The target is an HNH endonuclease from Mesorhizobium: MPDTGGRRKRGSEWKLSNAHEVRQLVRVQCGLCNVRRWYQPGDLKEIFGDIEAELVGSKMSCERCGKHEFMHVETQNPTARERQGIRVRRLAEIRVIRRVLWRDED

The starting binder is a nanobody, numbered sequentially along its chain: QVQLVESGGGLVQAEGSLRLSCLVSGDIFRSAVLGWYRQAPGKQREFVARIFFNGYTRYADSVRGRFTISKDNSKKTLYLQMGSLQPEDTAVYYCRLVGLEDYWGQGTQVTVSS

The predicted pose of the binder on its target:
């Protein structure tokens, strides 16, 4: 059964920009370790580009076990009450490291 | 390095069936998110179907009920079974592997004649 149980559009890709527009949060949870984190779609978009939100897990590794292939992703718009129990992890910095690669001219 | 090779495209009559295959090289096949996309002439590439590591699948509305995505972990091969094909399904079909990096195949042509 395809994933049709959410409140988002059926059959369309649900991109990070779509989630951002409707003020959703992105929940990422490791299926092995149950470590769970909440993110802003806009922060994830800045990191990964405007990919479908459900693909974010493939780009992240679990902070406990280090694996990326078991990350479950949901987009949700929690109620104000639910948000009181949610601590959103925010993007603080993207650090760019310059690397020099050389090749010999033919 | 991960490489994706599509096969199984061709010419088929309307209401016919085809099965596309995508052979994936690399260690991450079993745990990767895999999918099919298509691009018709003059149109943007569009999502067709996706299968997650745990077997969960998603489909575009335009193919739901007619197409089935599946994979064979032992053969490292992704499949798209296409049934009830219509001329509107004519496109180049691409397989995609989504991991830390994104990988695309070169595409295989599917042409549905009326």
């Amino acid at each position: 059964m395809p994933d049709t149980g959410g409140r988002r559009k059926r059959g369309s890709e649900w991109k990070l920009s779509n989630a951002h527009e409707v003020r959703q949060l992105v929940r990422v949870q490791c299926g092995l370790c149950n470590v769970r984190r909440w993110y802003q779609p806009g922060d994830l978009k800045e990191i990964f580009g405007d990919i479908e939100a459900e693909l974010v897990g493939s780009k992240m590794s679990c902070e406990r076990c280090g694996k990326h292939e078991f990350m479950h992703v949901e987009t949700q718009n929690p109620t104000a009450r639910e948000r009181q129990g949610i601590r959103v992890r925010r993007l603080a910095e993207i650090r760019v490291i310059r690397r020099v690669l050389w090749r010999d001219e033919d | 390095q991960v490489q994706l090779v599509e096969s199984g495209g061709g010419l088929v009559q309307a209401e016919g069936s085809l099965r596309l295959s995508c052979l994936v090289s690399g260690d991450i096949f079993r745990s990767a998110v895999l999918g099919w996309y298509r691009q018709a002439p003059g149109k943007q590439r569009e999502f067709v179907a996706r299968i997650f590591f745990n077997g969960y699948t998603r489909y575009a509305d335009s193919v739901r009920g007619r197409f089935t995505i599946s994979k064979d972990n032992s053969k490292k091969t992704l499949y798209l079974q296409m049934g009830s094909l219509q001329p509107e399904d004519t496109a180049v079909y691409y397989c995609r592997l989504v991991g830390l990096e994104d990988y695309w195949g070169q595409g295989t042509q599917v042409t549905v004649s009326s």

Every structure and binding outcome described here was computed, not measured.

## Round 1: S31N+R50L

With S31N+R50L applied, predicted binding fell far below that of the starting design, which remained the incumbent. In the binder's CDR2, R50 had formed salt bridges with target E13, E52 and E54 and rested against L55, while S31 in CDR1 lay against target E69. The variant could not be placed reliably on the target. Leucine cannot pair with a cluster of glutamates, so the lost charge was the likelier cause, although the substitutions were not separated.

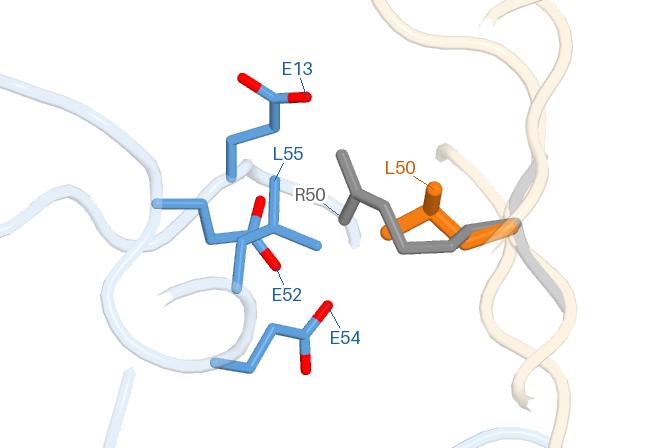
R50L laid onto the incumbent's pose, with the old side chain gray, the new one orange and target E13, E52, E54 and L55 blue. Each close-up shows one of several predicted models, with close polar atoms joined by dashes; the text goes by what most predictions agree on, which may be fewer bonds.

## Round 2: N54T+Y56K

The N54T+Y56K variant roughly matched the incumbent in predicted affinity and was not kept. Neither asparagine nor threonine at CDR2 position 54 held a steady target contact. Binder Y56 had leaned on target M1 and P2, whereas lysine found no lasting partner. Binder R58 also ceased to sit near the like-charged target R8. These changes may have offset each other, or each may have mattered little.

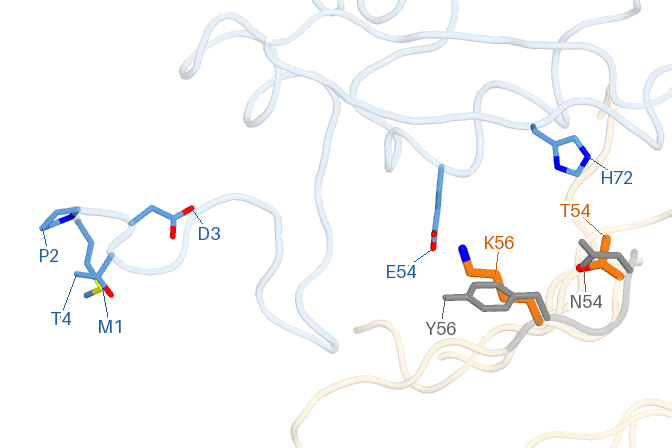
N54T+Y56K, shown with target M1, P2, E54 and H72.

## Round 3: V33T+L100Q

Computed affinity following V33T+L100Q was essentially unchanged, and the incumbent stayed. In CDR1, V33 had made a nonpolar contact with target L55; threonine, similar in size but bearing a hydroxyl, hydrogen-bonded to target S58 instead. In CDR3, L100 had lain against target K59, while glutamine only grazed S58, K59 and S61. The new bond may have compensated for looser packing.

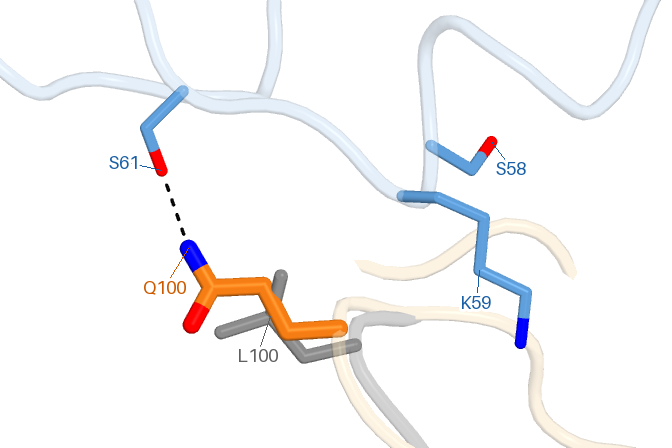
L100Q beside target S58, K59 and S61.

## Round 4: S31R+D102N

Comparing S31R+D102N with the incumbent, the predicted advantage went to the incumbent. Binder S31 had touched target E69, and D102 in CDR3 had formed a salt bridge with target K59. No dependable binding orientation emerged for the variant. Arginine near a glutamate looks attractive, but its bulk may have fitted poorly, or neutralizing D102 may have cost more than any gain.

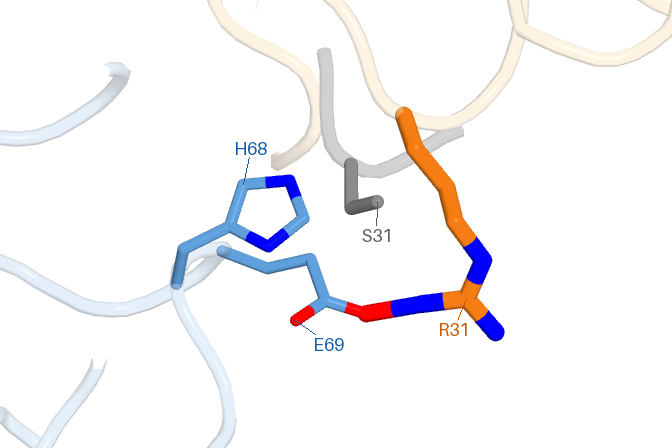
S31R near target H68 and E69.

## Round 5: R50W

Assessed alone, R50W was predicted to underperform the incumbent by a wide margin. Tryptophan could not supply the arginine's salt bridges to target E13, E52 and E54, and the modelled complex became uncertain. This substitution isolated the importance of binder R50, suggesting that the acidic patch needs a flexible, positive side chain that a large ring cannot replace.

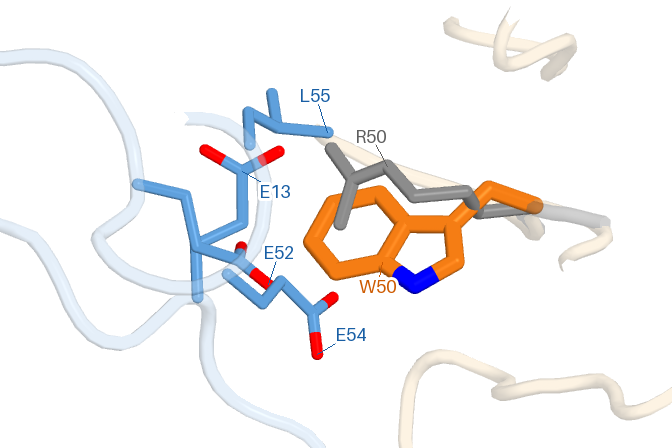
R50W superimposed on the incumbent's pose, among target E13, E52, E54 and L55.

## Round 6: N54D+Y56R

N54D+Y56R, when placed in the incumbent, shifted predicted binding favorably, and both substitutions were carried forward. Binder N54 had lacked a steady partner, and Y56 had rested on target M1 and P2. Both new side chains lightly brushed target H72. Aspartate can accept a hydrogen bond from histidine and arginine can stack against its ring, but such faint contacts did not fully explain the gain.

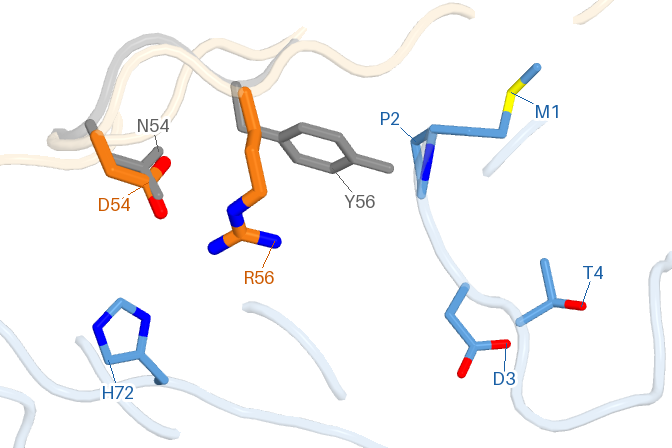
N54D+Y56R, shown with target M1, P2 and H72.

## Round 7: S31H+R50Y

With S31H+R50Y applied, expected binding was greatly reduced. In the incumbent, S31 touched target E69, while R50 paired with target E52 and E54 and lay against L55. The variant had no trustworthy placement. Tyrosine can donate a hydrogen bond but carries no positive charge, so the result fitted the earlier R50 replacements, although histidine may have contributed.

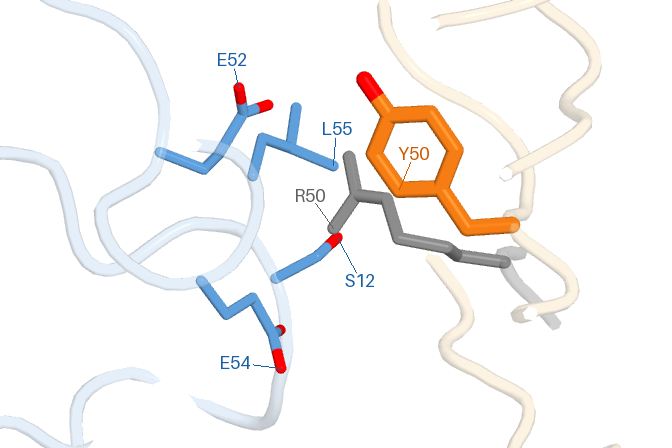
R50Y among target S12, E52, E54 and L55.

## Round 8: V33R+G99Q

The V33R+G99Q variant showed sharply decreased predicted affinity relative to the incumbent. Binder V33 had sat against target L55, and G99 in CDR3 had used its backbone to hydrogen-bond to target K59. The new contacts could not be established. Both substitutions put long side chains where small residues approached the target closely, making crowding a plausible explanation.

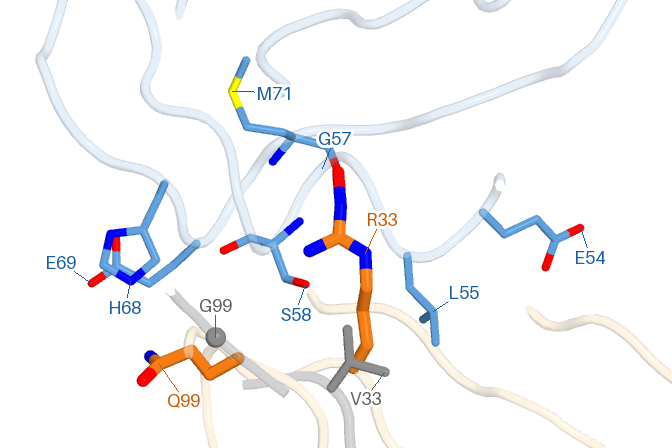
V33R+G99Q, shown with target E54, L55, S58 and E69.

## Round 9: V33T+F53L

Predicted affinity following V33T+F53L turned out much higher, and this variant became the incumbent. Binder T33 kept valine's contact with target L55 and added a hydrogen bond to S58. In CDR2, F53 had covered target E69, F70 and H72, whereas the smaller leucine settled against H68 and E69.

The binder also shifted on the target. Its framework Y37 met target E52, its R50 hydrogen-bonded to the backbone of target S12, and its D54 reached target F70. Meanwhile, binder S31 left target E69, and binder L100 lost a backbone hydrogen bond with target S58 and its packing against K59. V33T had been neutral alongside L100Q in an earlier background, so the gain may have depended on leucine or on the combination.

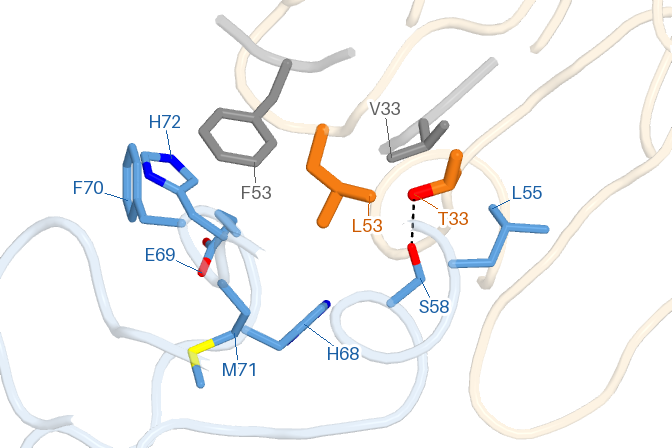
V33T+F53L, shown with target L55, S58, H68, E69, F70 and H72.

## Round 10: A32G

Between A32G and the incumbent, the computed advantage went to the variant, and the glycine was carried forward. Neither residue at this CDR1 position held a steady target contact, so direct contacts did not explain the improvement. Glycine permits backbone angles that alanine disfavors, which may have helped the loop position the neighboring T33.

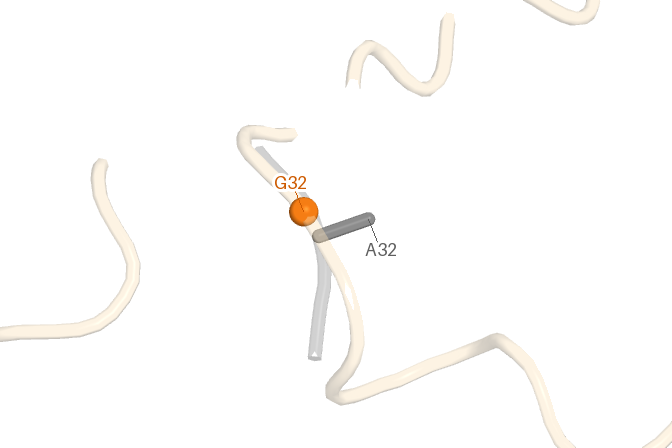
A32G, with no target residue close enough to be drawn.

## Round 11: F52R+D102S

On assessment, F52R+D102S was predicted to underperform the incumbent severely. F52 in CDR2 had pressed against target E54, and binder D102 had paired with target K59. The variant could not be positioned with confidence. Serine removed the charge needed for that salt bridge, and arginine, though complementary to glutamate, may have been a poor substitute for a flat ring beside the already positive binder R50.

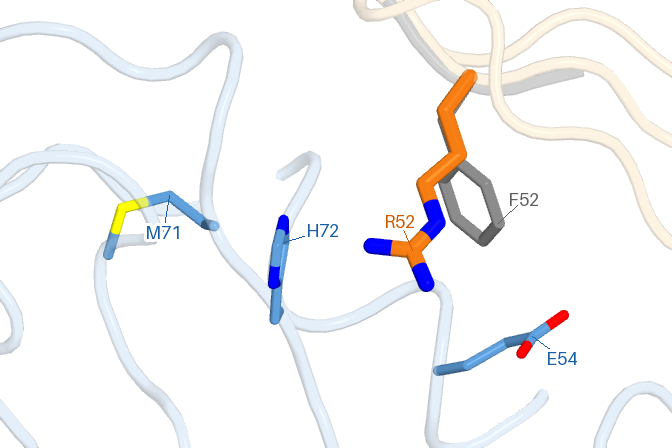
F52R laid onto the incumbent's pose, near target E54, M71 and H72.

## Round 12: L53I+G99S

L53I+G99S, when placed in the incumbent, shifted modelled binding unfavorably. Binder L53 had contacted target H68 and E69, but isoleucine, which branches nearer the backbone, reached only E69. Binder S99 preserved glycine's backbone hydrogen bond to target K59. The lost H68 contact offered the more visible explanation, though serine may also have restricted CDR3.

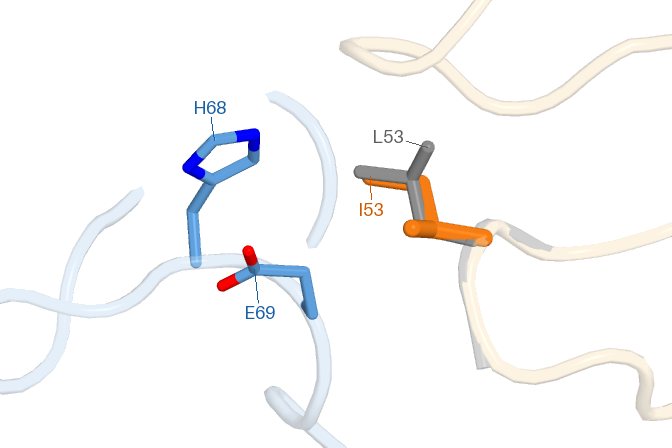
L53I beside target H68 and E69.

## Round 13: F52R+E101R

With F52R+E101R applied, predicted binding was much weaker. Binder R52 traded phenylalanine's packing against target E54 for hydrogen bonds to target H72 and the backbone of M71. In CDR3, E101 had skimmed target K59, whereas arginine, sharing lysine's charge, held no steady contact.

The binder moved, regaining packing between its L100 and target K59, but its Y37 lost both packing and a hydrogen bond with target E52, and its R50 lost the bond to target S12. The new hydrogen bonds apparently did not repay this disruption. Both variants containing F52R fared poorly, although neither isolated it.

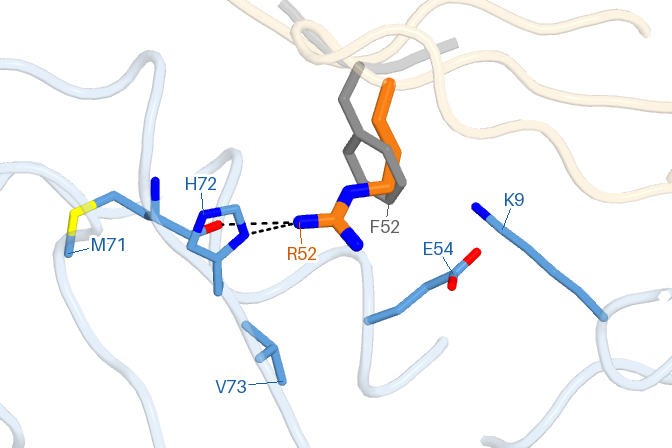
F52R, shown with target K9, E54, M71, H72 and V73.

## Round 14: R96N+E101Y

The R96N+E101Y variant dropped far below the incumbent in computed affinity. R96 in CDR3 had formed a salt bridge with target E52, while binder E101 made only glancing contact with target K59. No reliable arrangement of the complex emerged. Removing a positive charge from the acidic patch seemed the likelier cause, but the tyrosine could not be excluded.

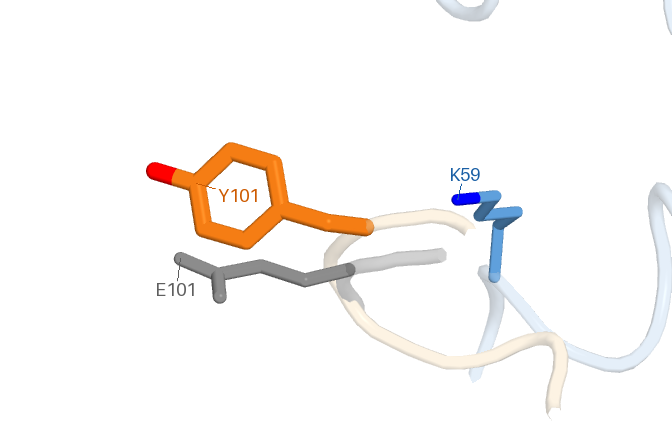
E101Y overlaid on the incumbent's pose, beside target K59.

## Round 15: R50V+R58S

Expected affinity following R50V+R58S turned out far lower. Binder R50 had bridged to target E52 and E54, lain along E54 and L55, and bonded to the backbone of S12. R58, also in CDR2, had made its own salt bridge with target E54. The variant's placement was uncertain, but short, neutral side chains presumably lacked both the reach and the charge for these interactions.

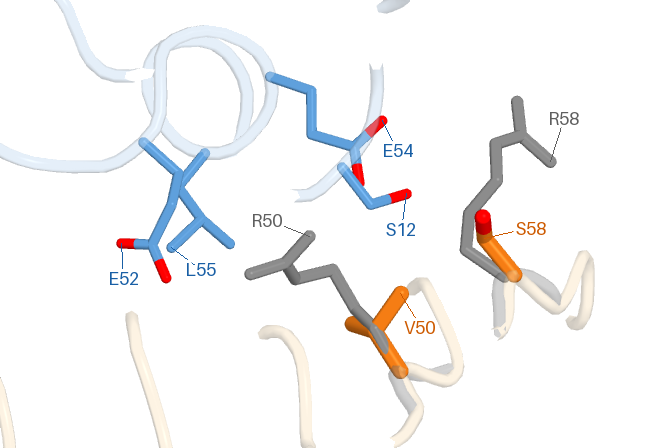
R50V+R58S laid onto the incumbent's pose, with target S12, E52, E54 and L55.

## Round 16: R56Y

Set against R56Y, the incumbent held the advantage in predicted binding. Binder R56 had rested against target H72, while the restored tyrosine found no stable partner. Binder D54 also lost its hydrogen bond to that histidine, although binder R58 gained one to target S12. This reversion showed that arginine contributed in this background, perhaps partly by keeping the histidine aligned with D54.

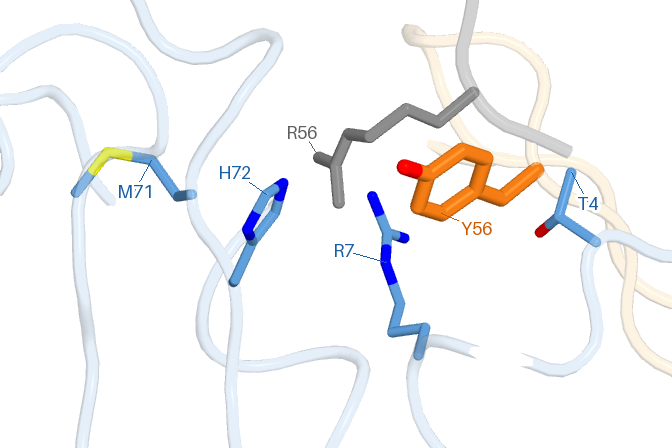
R56Y near target T4, R7, M71 and H72.

## Round 17: T33V+D54E

When T33V+D54E was assessed, the binder was predicted to underperform the incumbent. Valine kept the contact with target L55 but lacked the hydroxyl that had bonded to S58. Binder E54, like the aspartate before it, touched target F70 and hydrogen-bonded to H72. Elsewhere, the backbone of binder V98 gained a bond to target S58, and binder L53 lost contact with target H68. Either the missing hydroxyl or displacement by the longer glutamate could have accounted for the decline.

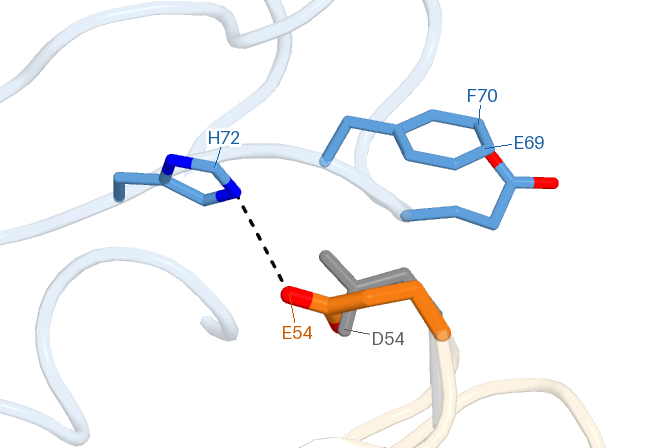
D54E beside target E69, F70 and H72.

## What the predictions favor

The best design overall was the round 10 incumbent, carrying A32G+V33T+F53L+N54D+Y56R. Its interface was modelled with confidence, and its predicted binding was far better than the starting design's.

Its sequence: QVQLVESGGGLVQAEGSLRLSCLVSGDIFRSGTLGWYRQAPGKQREFVARIFLDGRTRYADSVRGRFTISKDNSKKTLYLQMGSLQPEDTAVYYCRLVGLEDYWGQGTQVTVSS

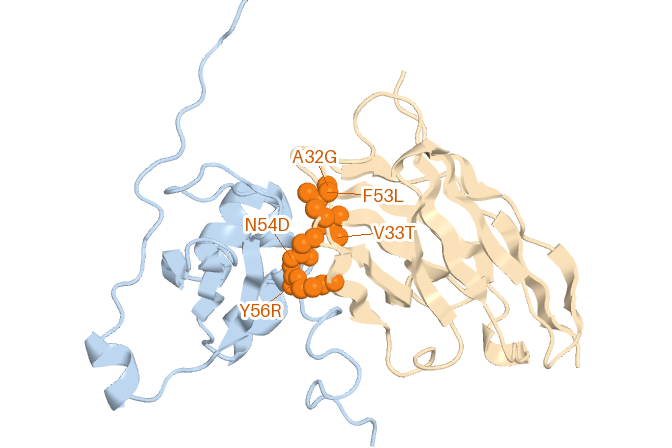
The whole final complex, with the target pale blue, the binder pale orange and side chains that differ from the start as orange spheres.

Above all, the predictions favor long, positive side chains facing target E52 and E54. Binder R50 has the most direct support, joined by R58 and R96, with aromatic Y37 and F52 against the same glutamates and framework F47 against target S12 and E13. Target K59 is met by the opposite charge, binder D102, and by backbone hydrogen bonds from G99 and L100.

Around this core, the favored binder has glycine at 32, a compact threonine at 33 for target L55 and S58, leucine at 53 for target H68 and E69, and aspartate at 54 with arginine at 56 around target H72.

The predictions argue against uncharged replacements for binder R50 and against restoring tyrosine at 56. Less directly, because the evidence came from paired substitutions, they discourage neutralizing R58, R96 or D102, enlarging positions 33 and 99, and placing arginine at 31 or 52 merely because a target glutamate is nearby.